Designing a minibinder for a DnaD domain-containing protein

The target is a DnaD domain-containing protein, with this sequence: MPRVYLTLEQELFRRIEEDANKNNITMNLLMQNIFERVYLGGLNYSDIVEKIGSDTVGFDYTAALNELIKETNERDDGEFTLVMLDSFSKQCISTVEKGYLQPSTLRAKLGKLYNSVVEKDKNKANKDKVLPGVERARNDNGDLKFISRTAVYVKNSIKQK

The starting design is this minibinder: SNEAIAEAMAEELSFLFEDDEEKEKVRQIFLAYLNGDISDEEVVDQFMDTVDPNGTFGMTEEDMLEFAQNYKEKYQ

In silico complex, binder last:
Amino acid sequence: MPRVYLTLEQELFRRIEEDANKNNITMNLLMQNIFERVYLGGLNYSDIVEKIGSDTVGFDYTAALNELIKETNERDDGEFTLVMLDSFSKQCISTVEKGYLQPSTLRAKLGKLYNSVVEKDKNKANKDKVLPGVERARNDNGDLKFISRTAVYVKNSIKQK
Amino acid sequence: SNEAIAEAMAEELSFLFEDDEEKEKVRQIFLAYLNGDISDEEVVDQFMDTVDPNGTFGMTEEDMLEFAQNYKEKYQ
């Protein structure tokens, strides 16, 4: 696998770093996408810069996570998967067209963050929990429950009070 | 090249990985897929078993396949 080292002028580095951060991607992926689109994809530079530089490509995982938390806390008791939550599916779709990150990448990152909240809540008093009553669902034999390889969560407000 | 594409695929998902060892496993899985050594079904199974055995990412098998196929179609 060929690797190269680039020495970037300070202002160029700052501009690339700023755009990568705005788009919630690595500088490496940003530069790789630019080079490949120019030399392999046939896109002109202006189209690439416009797509990368769009402020809407910078997916706000904090805001999206907070919406998932709110939706979950407003949901009736019972089992669910993340794809059943509107905040999980519909938000990620709108970001793809502007950012080079695929919807599946955004969902995976957001899902990992959500599960981290559920796991951290295990060490909190109920009044301090972010997702009270929410845990991983289990089968009758005690094993974790999955649907199509995805975690099943369960909300039970009575047990977690 | 397939190696460059596989690197980009692993880099896009690198936030999900616990360490560089997991990233390298994923890069090898995607490289094998791009080289034709493993099938669509195999790339999905190997990826999901390697990085999301607990299903916490919320990625369906269809999502993972679409991710891999989009890279293959776009850059190959």
């Amino acid at each position: 696998m060929p690797r190269v080292y680039l020495t970037l002028e300070q202002e160029l580095f700052r501009r690339i770093e700023e755009d990568a951060n705005k788009n919630n991607i690595t500088m490496n992926l940003l530069m790789q996408n630019i080079f490949e689109r120019v030399y392999l994809g046939g896109l002109n530079y202006s189209d690439i810069v416009e797509k990368i530089g769009s402020d809407t490509v910078g997916f706000d995982y904090t805001a999206a996570l907070n919406e998932l938390i709110k939706e979950t806390n407003e949901r009736d008791d019972g089992e669910f998967t993340l794809v059943m939550l509107d905040s999980f599916s519909k938000q990620c779709i709108s970001t793809v067209e502007k950012g080079y990150l695929q919807p599946s990448t955004l969902r995976a990152k957001l899902g990992k963050l959500y599960n981290s909240v559920v796991e951290k809540d295990k060490n909190k008093a109920n009044k301090d929990k972010v997702l009270p009553g929410v845990e991983r669902a289990r089968n009758d034999n005690g094993d974790l429950k999955f649907i199509s390889r995805t975690a099943v969560y369960v909300k039970n407000s009575i047990k977690q009070k | 090249s397939n190696e460059a594409i596989a690197e980009a695929m692993a880099e896009e998902l690198s936030f999900l990985f616990e360490d560089d060892e997991e990233k390298e496993k994923v890069r090898q899985i995607f490289l094998a897929y791009l080289n034709g050594d493993i099938s669509d079904e195999e790339v999905v199974d190997q990826f999901m078993d390697t990085v999301d055995p607990n299903g916490t990412f919320g990625m369906t098998e269809e999502d993972m396949l679409e991710f891999a196929q989009n890279y293959k179609e776009k850059y190959q």

Every structure and outcome described here comes from a structural model, so each is a plausible prediction that has not been checked by experiment.

What happens with E7->W, in the binder's first helix? The predicted effect is neutral, and the starting design stays as the working design. The glutamate has no lasting contact with the target, while the tryptophan rests against the target's Y45. The binder also shifts, and its T56 gains a backbone hydrogen bond with the target's K112. These new contacts bring no net advantage.

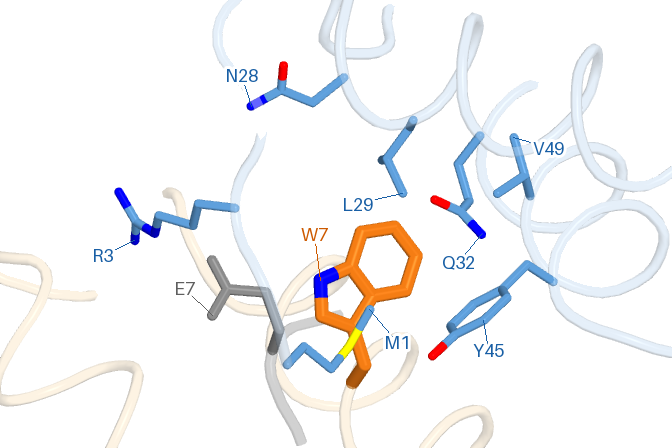
E7->W near the target's Y45, N28 and M1, with the old side chain in gray, the new one in orange and target residues in blue. These views use one predicted model apiece and draw its polar contacts as dashes; the discussion ignores those that don't recur across predictions.

How does E61->Y, in the fourth helix, fare? This candidate is expected to be a weaker binder and is set aside. The binder's E61 lies against the target's R149 and forms a salt bridge with it. With tyrosine there, the model cannot place the binder with confidence. A ring could stack on arginine but cannot pair with its charge, so the lost salt bridge is a likely cause.

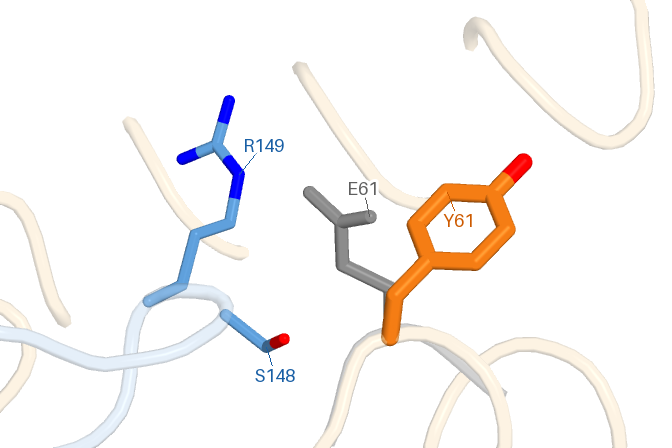
E61->Y beside the target's S148 and R149.

What about E11->L together with E12->D, both in the first helix? The calculation disfavors the pair and finds no reliable pose. The binder's E11 has no steady partner, but E12 sits against the target's L101 and T105 and hydrogen bonds to T105 and the backbone of Q102. Aspartate keeps the charge on a shorter side chain that may not reach those partners, although either mutation could be responsible.

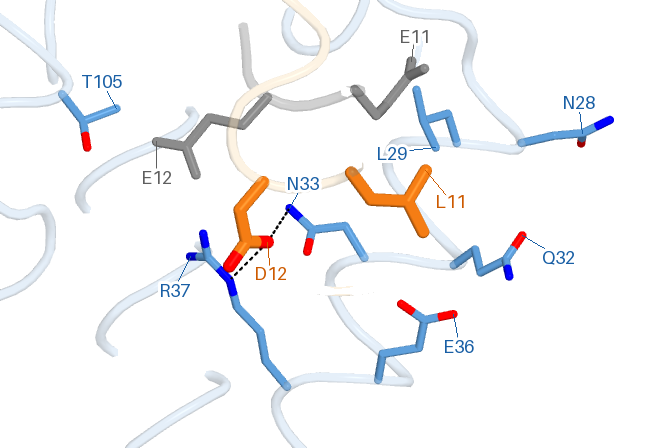
E11->L and E12->D, with target residues including N28, L29, Q32 and T105.

And if E12->D is combined with G55->E, in the loop between the third and fourth helices? The predicted effect is negative, again with no dependable pose. Besides shortening E12, this candidate replaces a glycine whose backbone hydrogen bonds to the backbone of the target's A151. Glycine allows close approaches and backbone shapes that glutamate may not tolerate, but the two effects cannot be separated here.

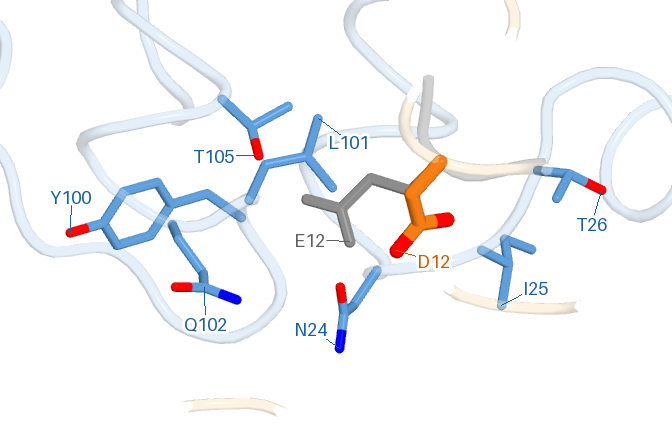
E12->D near the target's Y100, L101, Q102 and T105.

What does M48->F do in the third helix? It is expected to make a much stronger binder, and this candidate becomes the working design. Both side chains lie against the target's R149, but a flat aromatic ring is plausibly a better partner for arginine's broad, positively charged end. The binder also repositions. Its G58 gains a backbone hydrogen bond with the target's A108, and its T60 settles against the target's S148 and T150, so some of the benefit may come from the loop.

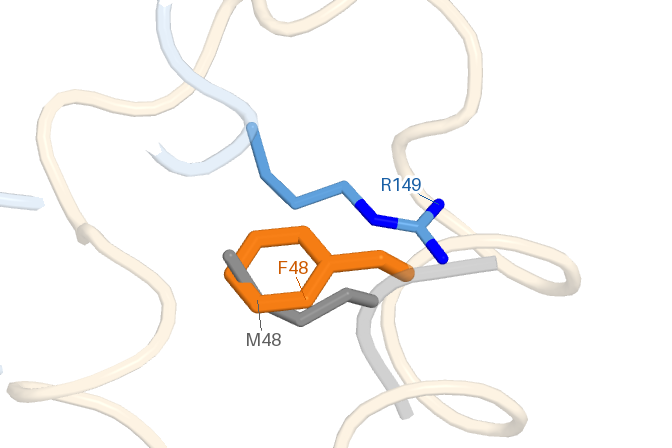
M48->F next to the target's R149.

How does E7->W behave now that F48 is in place? The calculation favors it, and W7 joins the working design. Neither the glutamate nor the tryptophan holds a steady contact with the target in this comparison, so the contacts do not explain the gain. The same mutation was neutral on the starting design, a reminder that a predicted effect can depend on the rest of the sequence.

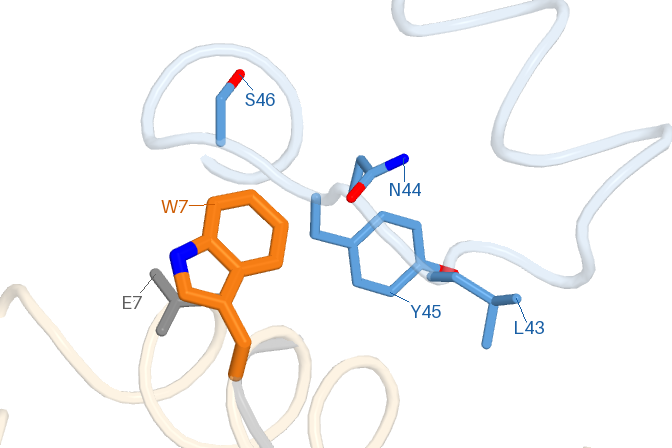
E7->W, shown with the target's L43, N44, Y45 and S46.

Does A4->V, near the start of the first helix, make a difference? The prediction is essentially unchanged, and the working design keeps its alanine. Neither residue stays in touch with the target, so the extra hydrophobic bulk seems to have nothing to act on.

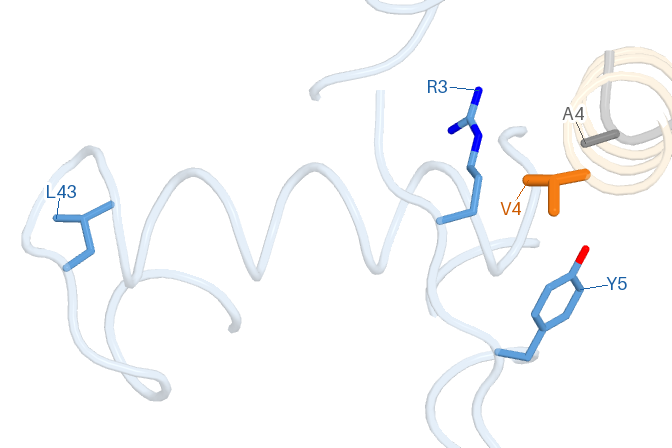
A4->V, shown with the target's R3, Y5 and L43.

What comes of T56->V, in the binder's loop? The calculation has no real preference, so the threonine stays. Valine has nearly the same shape, with a methyl in place of the hydroxyl, and it leans on the target's N115 just as threonine does. It adds a backbone hydrogen bond with the target's K112, while the binder's G58 loses its bond with the target's A108. The two may roughly cancel.

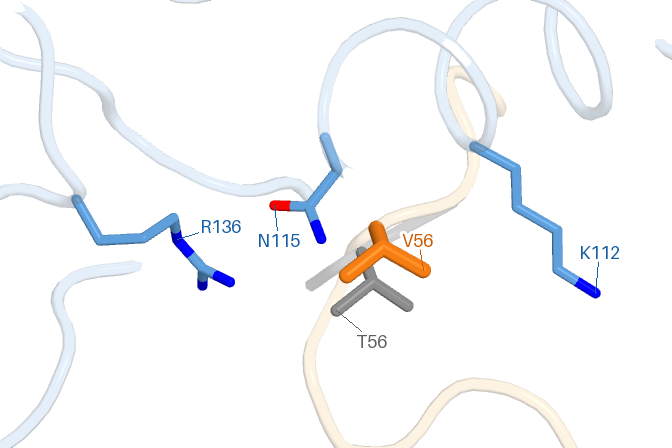
T56->V among the target's K112, N115 and R136.

And T56->V alongside Y33->W, in the second helix? The predicted effect is positive, and both mutations are carried forward. Binder position 33 has no steady target contact with either ring, and V56 still rests on the target's N115. The binder's E61 trades packing against the target's S148 for a hydrogen bond to it through the backbone, while G58 and M59 lose their contacts with the target's A108. Since valine alone was neutral, the gain seems to need W33, perhaps through the binder's own packing, but W33 is never tested without V56.

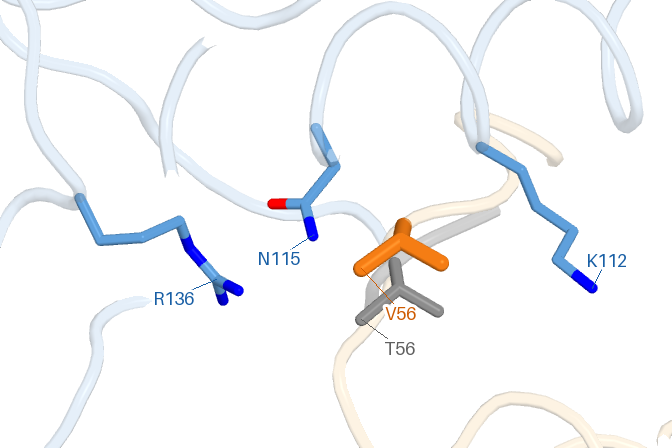
T56->V with the target's K112, N115 and R136.

What is the effect of E12->L by itself? This candidate is expected to be a far weaker binder and is dropped. Leucine touches the target's L101 and I52, but its side chain cannot make glutamate's hydrogen bonds to Q102 and T105. Farther away, the binder's T60 loses the target's T150, and E61 loses its hydrogen bonds with the target's S148. The polar contacts of E12 appear to help hold the whole binder in position.

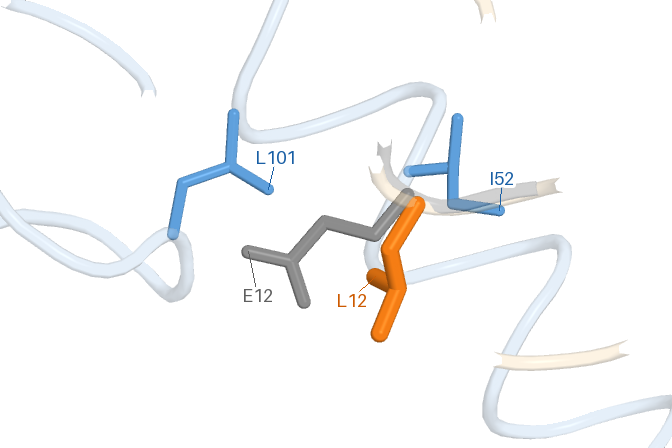
E12->L with the target's I52 and L101.

How does the loop respond to G55->N? The calculation strongly disfavors it. The backbone hydrogen bond with the target's A151 disappears, and the asparagine only grazes the target's K112. The binder shifts, so that its L16 gives up the target's A108, K109 and K112, while its F15 picks up A108 and K112. A side chain at position 55 probably keeps the loop from fitting closely against the target's strand.

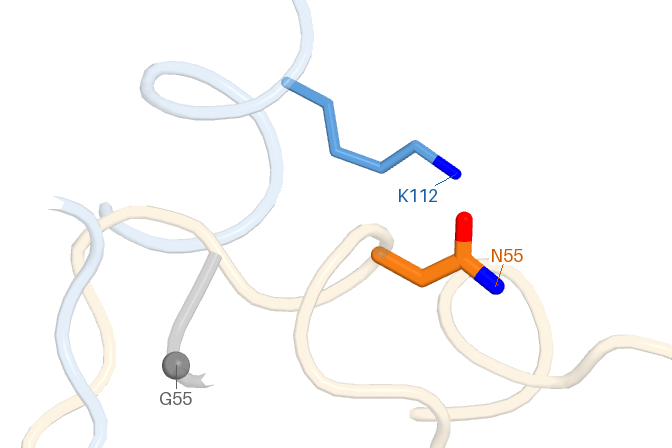
G55->N near the target's K112.

What happens when F48->D in the third helix is paired with E66->K in the fourth? The predicted effect is strongly negative, and the model settles on no trustworthy pose. The binder's E66 only brushes the target's Q102, whereas F48 lies against the target's R149. Aspartate could in principle pair with arginine, but it lacks the ring's broad surface. That loss is a plausible cause, though the charge reversal at position 66 may contribute too.

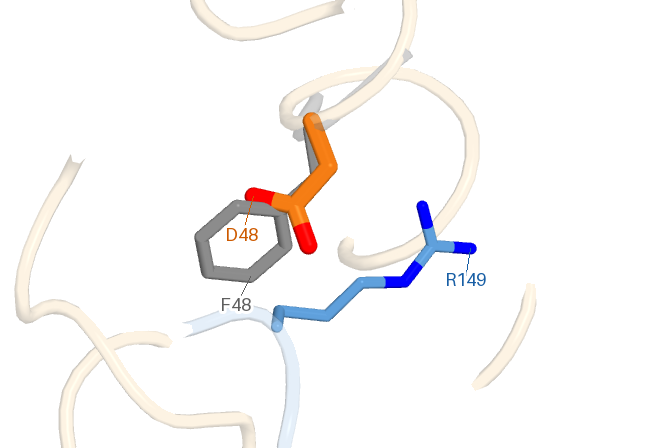
F48->D beside the target's R149.

What about asparagine at two positions, E12->N and G55->N? A much weaker binder is expected, and its placement is uncertain. Asparagine can hydrogen bond, but it is neutral and shorter than the glutamate that reaches the target's Q102 and T105. Because G55->N is already strongly disfavored alone, this candidate says little about E12->N itself.

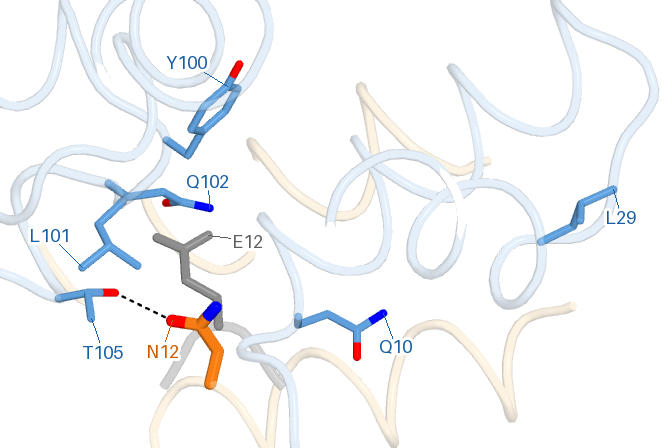
E12->N near the target's L101, Q102 and T105.

How does E12->L fare in the company of M59->V, in the loop? The calculation disfavors this candidate. L12 touches the target's K51 in place of glutamate's partners, L101, Q102 and T105. V59 keeps methionine's contact with the target's S104 and adds R107 and A108, but the binder's T60 comes away from the target's S148 and T150. The setback is smaller than with E12->L alone, so valine may compensate in part, though not enough to be kept.

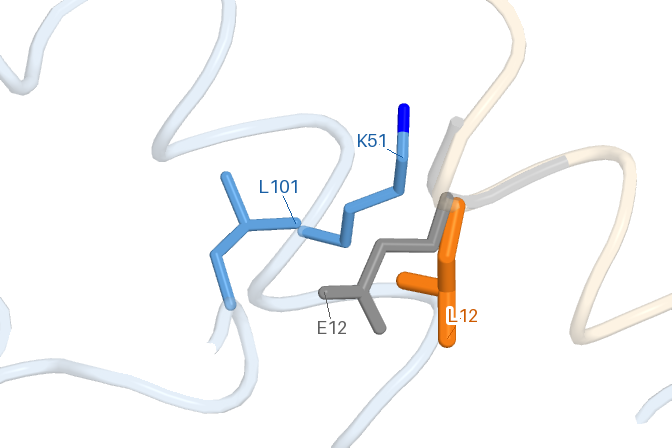
E12->L with the target's K51 and L101.

What does T60->H do at the end of the loop? Its predicted effect is large and negative. Histidine keeps threonine's contacts with the target's S148 and T150 and also reaches V83, while the binder's V56 gains contact with the target's K112. These additions do not explain the result. The larger ring may simply fit less comfortably than a compact threonine.

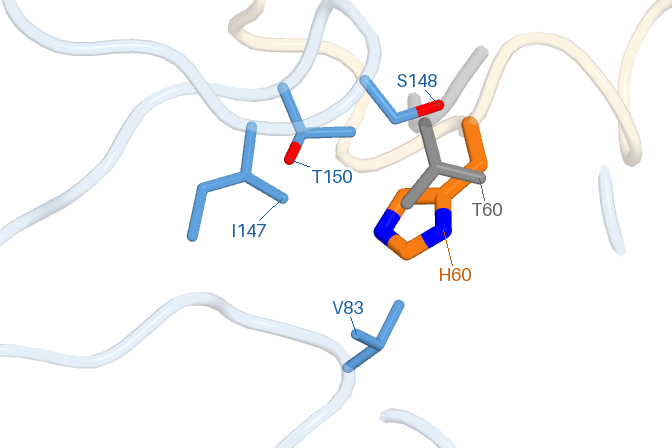
T60->H among the target's V83, I147, S148 and T150.

What follows from Y71->F and Y75->N, near the end of the fourth helix? This candidate is expected to be a far weaker binder. Position 71 just skims the target's Q102 with either ring, position 75 has no steady target contact with either residue, and the binder's V56 again picks up the target's K112. Nothing there accounts for the drop. One or both tyrosines may support the binder's fold, and asparagine is a poor helix former.

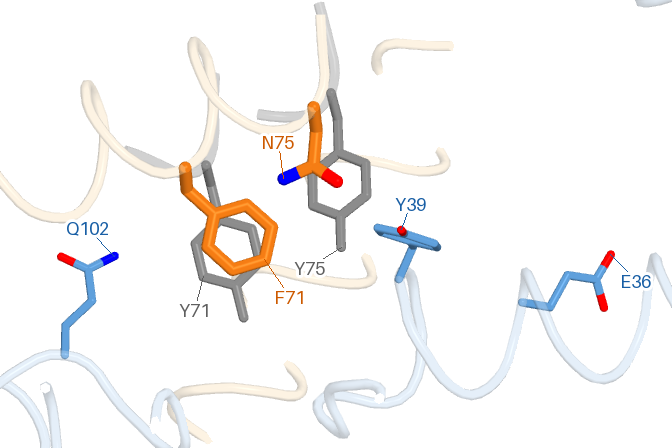
Y71->F and Y75->N, shown with the target's E36, Y39 and Q102.

How about E11->P in the first helix with F67->L in the fourth? The calculation comes out strongly against them. In the working design E11 hydrogen bonds to the target's T26, whereas proline only grazes the target's L101. L67 keeps phenylalanine's packing and backbone hydrogen bond with the target's Q102. The pose changes, pulling the binder's L13 off the target's T105 and its T60 off S148 and T150. Proline tends to break helices, which makes it the likelier cause, but the smaller leucine could matter as well.

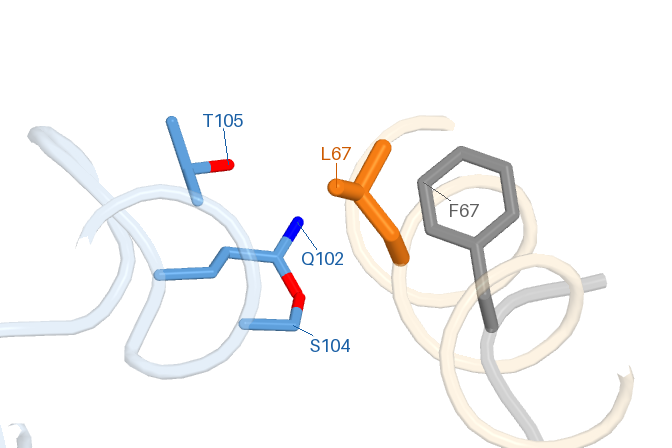
F67->L beside the target's Q102, S104 and T105.

What is the result of E11->D in the first helix with F57->I in the loop? The predicted effect is sharply negative. The binder's position 11 loses its hydrogen bond to the target's T26, and the aspartate sits near the target's E36, a like charge. I57 hardly reaches the target's A108 and K112, where the phenylalanine ring packs. The binder shifts, and its L16 loses the target's A108, K109 and K112. Charge repulsion, poorer packing or both could be responsible.

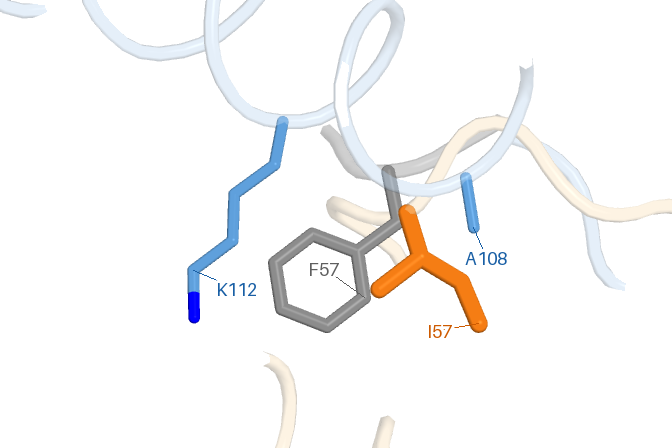
F57->I next to the target's A108 and K112.

The best design overall carries E7->W, Y33->W, M48->F and T56->V. It is expected to be a much stronger binder than the starting design, and the model is confident about its interface.

Its sequence is: SNEAIAWAMAEELSFLFEDDEEKEKVRQIFLAWLNGDISDEEVVDQFFDTVDPNGVFGMTEEDMLEFAQNYKEKYQ

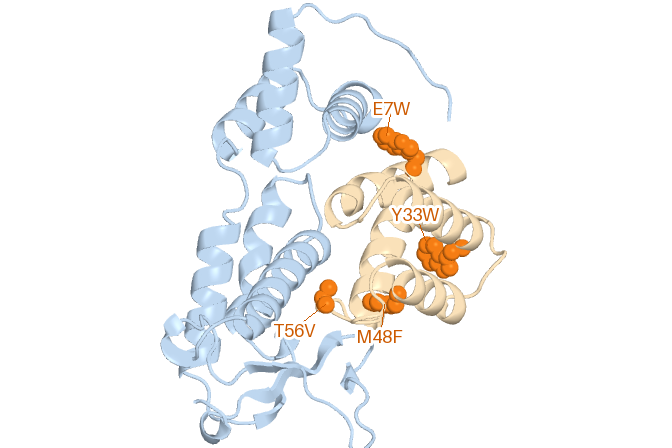
The final complex, with the target in pale blue, the binder in pale orange and the side chains that differ from the start as orange spheres.

For this target, the predictions favor a binder that surrounds R149 with an aromatic ring at position 48 and acidic residues at 45, 49 and 61. They also favor glutamate at binder position 12, long enough to hydrogen bond with the target's Q102 and T105. In the modelled complex, the binder's hydrophobic L13, F15, L16 and F57 cover the target helix from T105 to K112, while E18 and D63 pair with the target's K112 and R107, and F67 and N70 hold its Q102. Most of these supporting positions are not tested individually.

In the binder's loop, the calculation prefers glycine at 55 for the backbone bond with the target's A151, accepts threonine or valine at 56, and prefers threonine to histidine at 60. The tryptophans are favored for less clear reasons, although W7 lies against the target's M1 and N28 in the final model.

The predictions argue against giving up the polar contacts of the binder's E12 or E61, adding a side chain at 55 or enlarging position 60. With less certainty, because these mutations come in pairs, they also discourage proline or aspartate at 11 and the loss of aromatic rings at 48, 57, 67 and 75.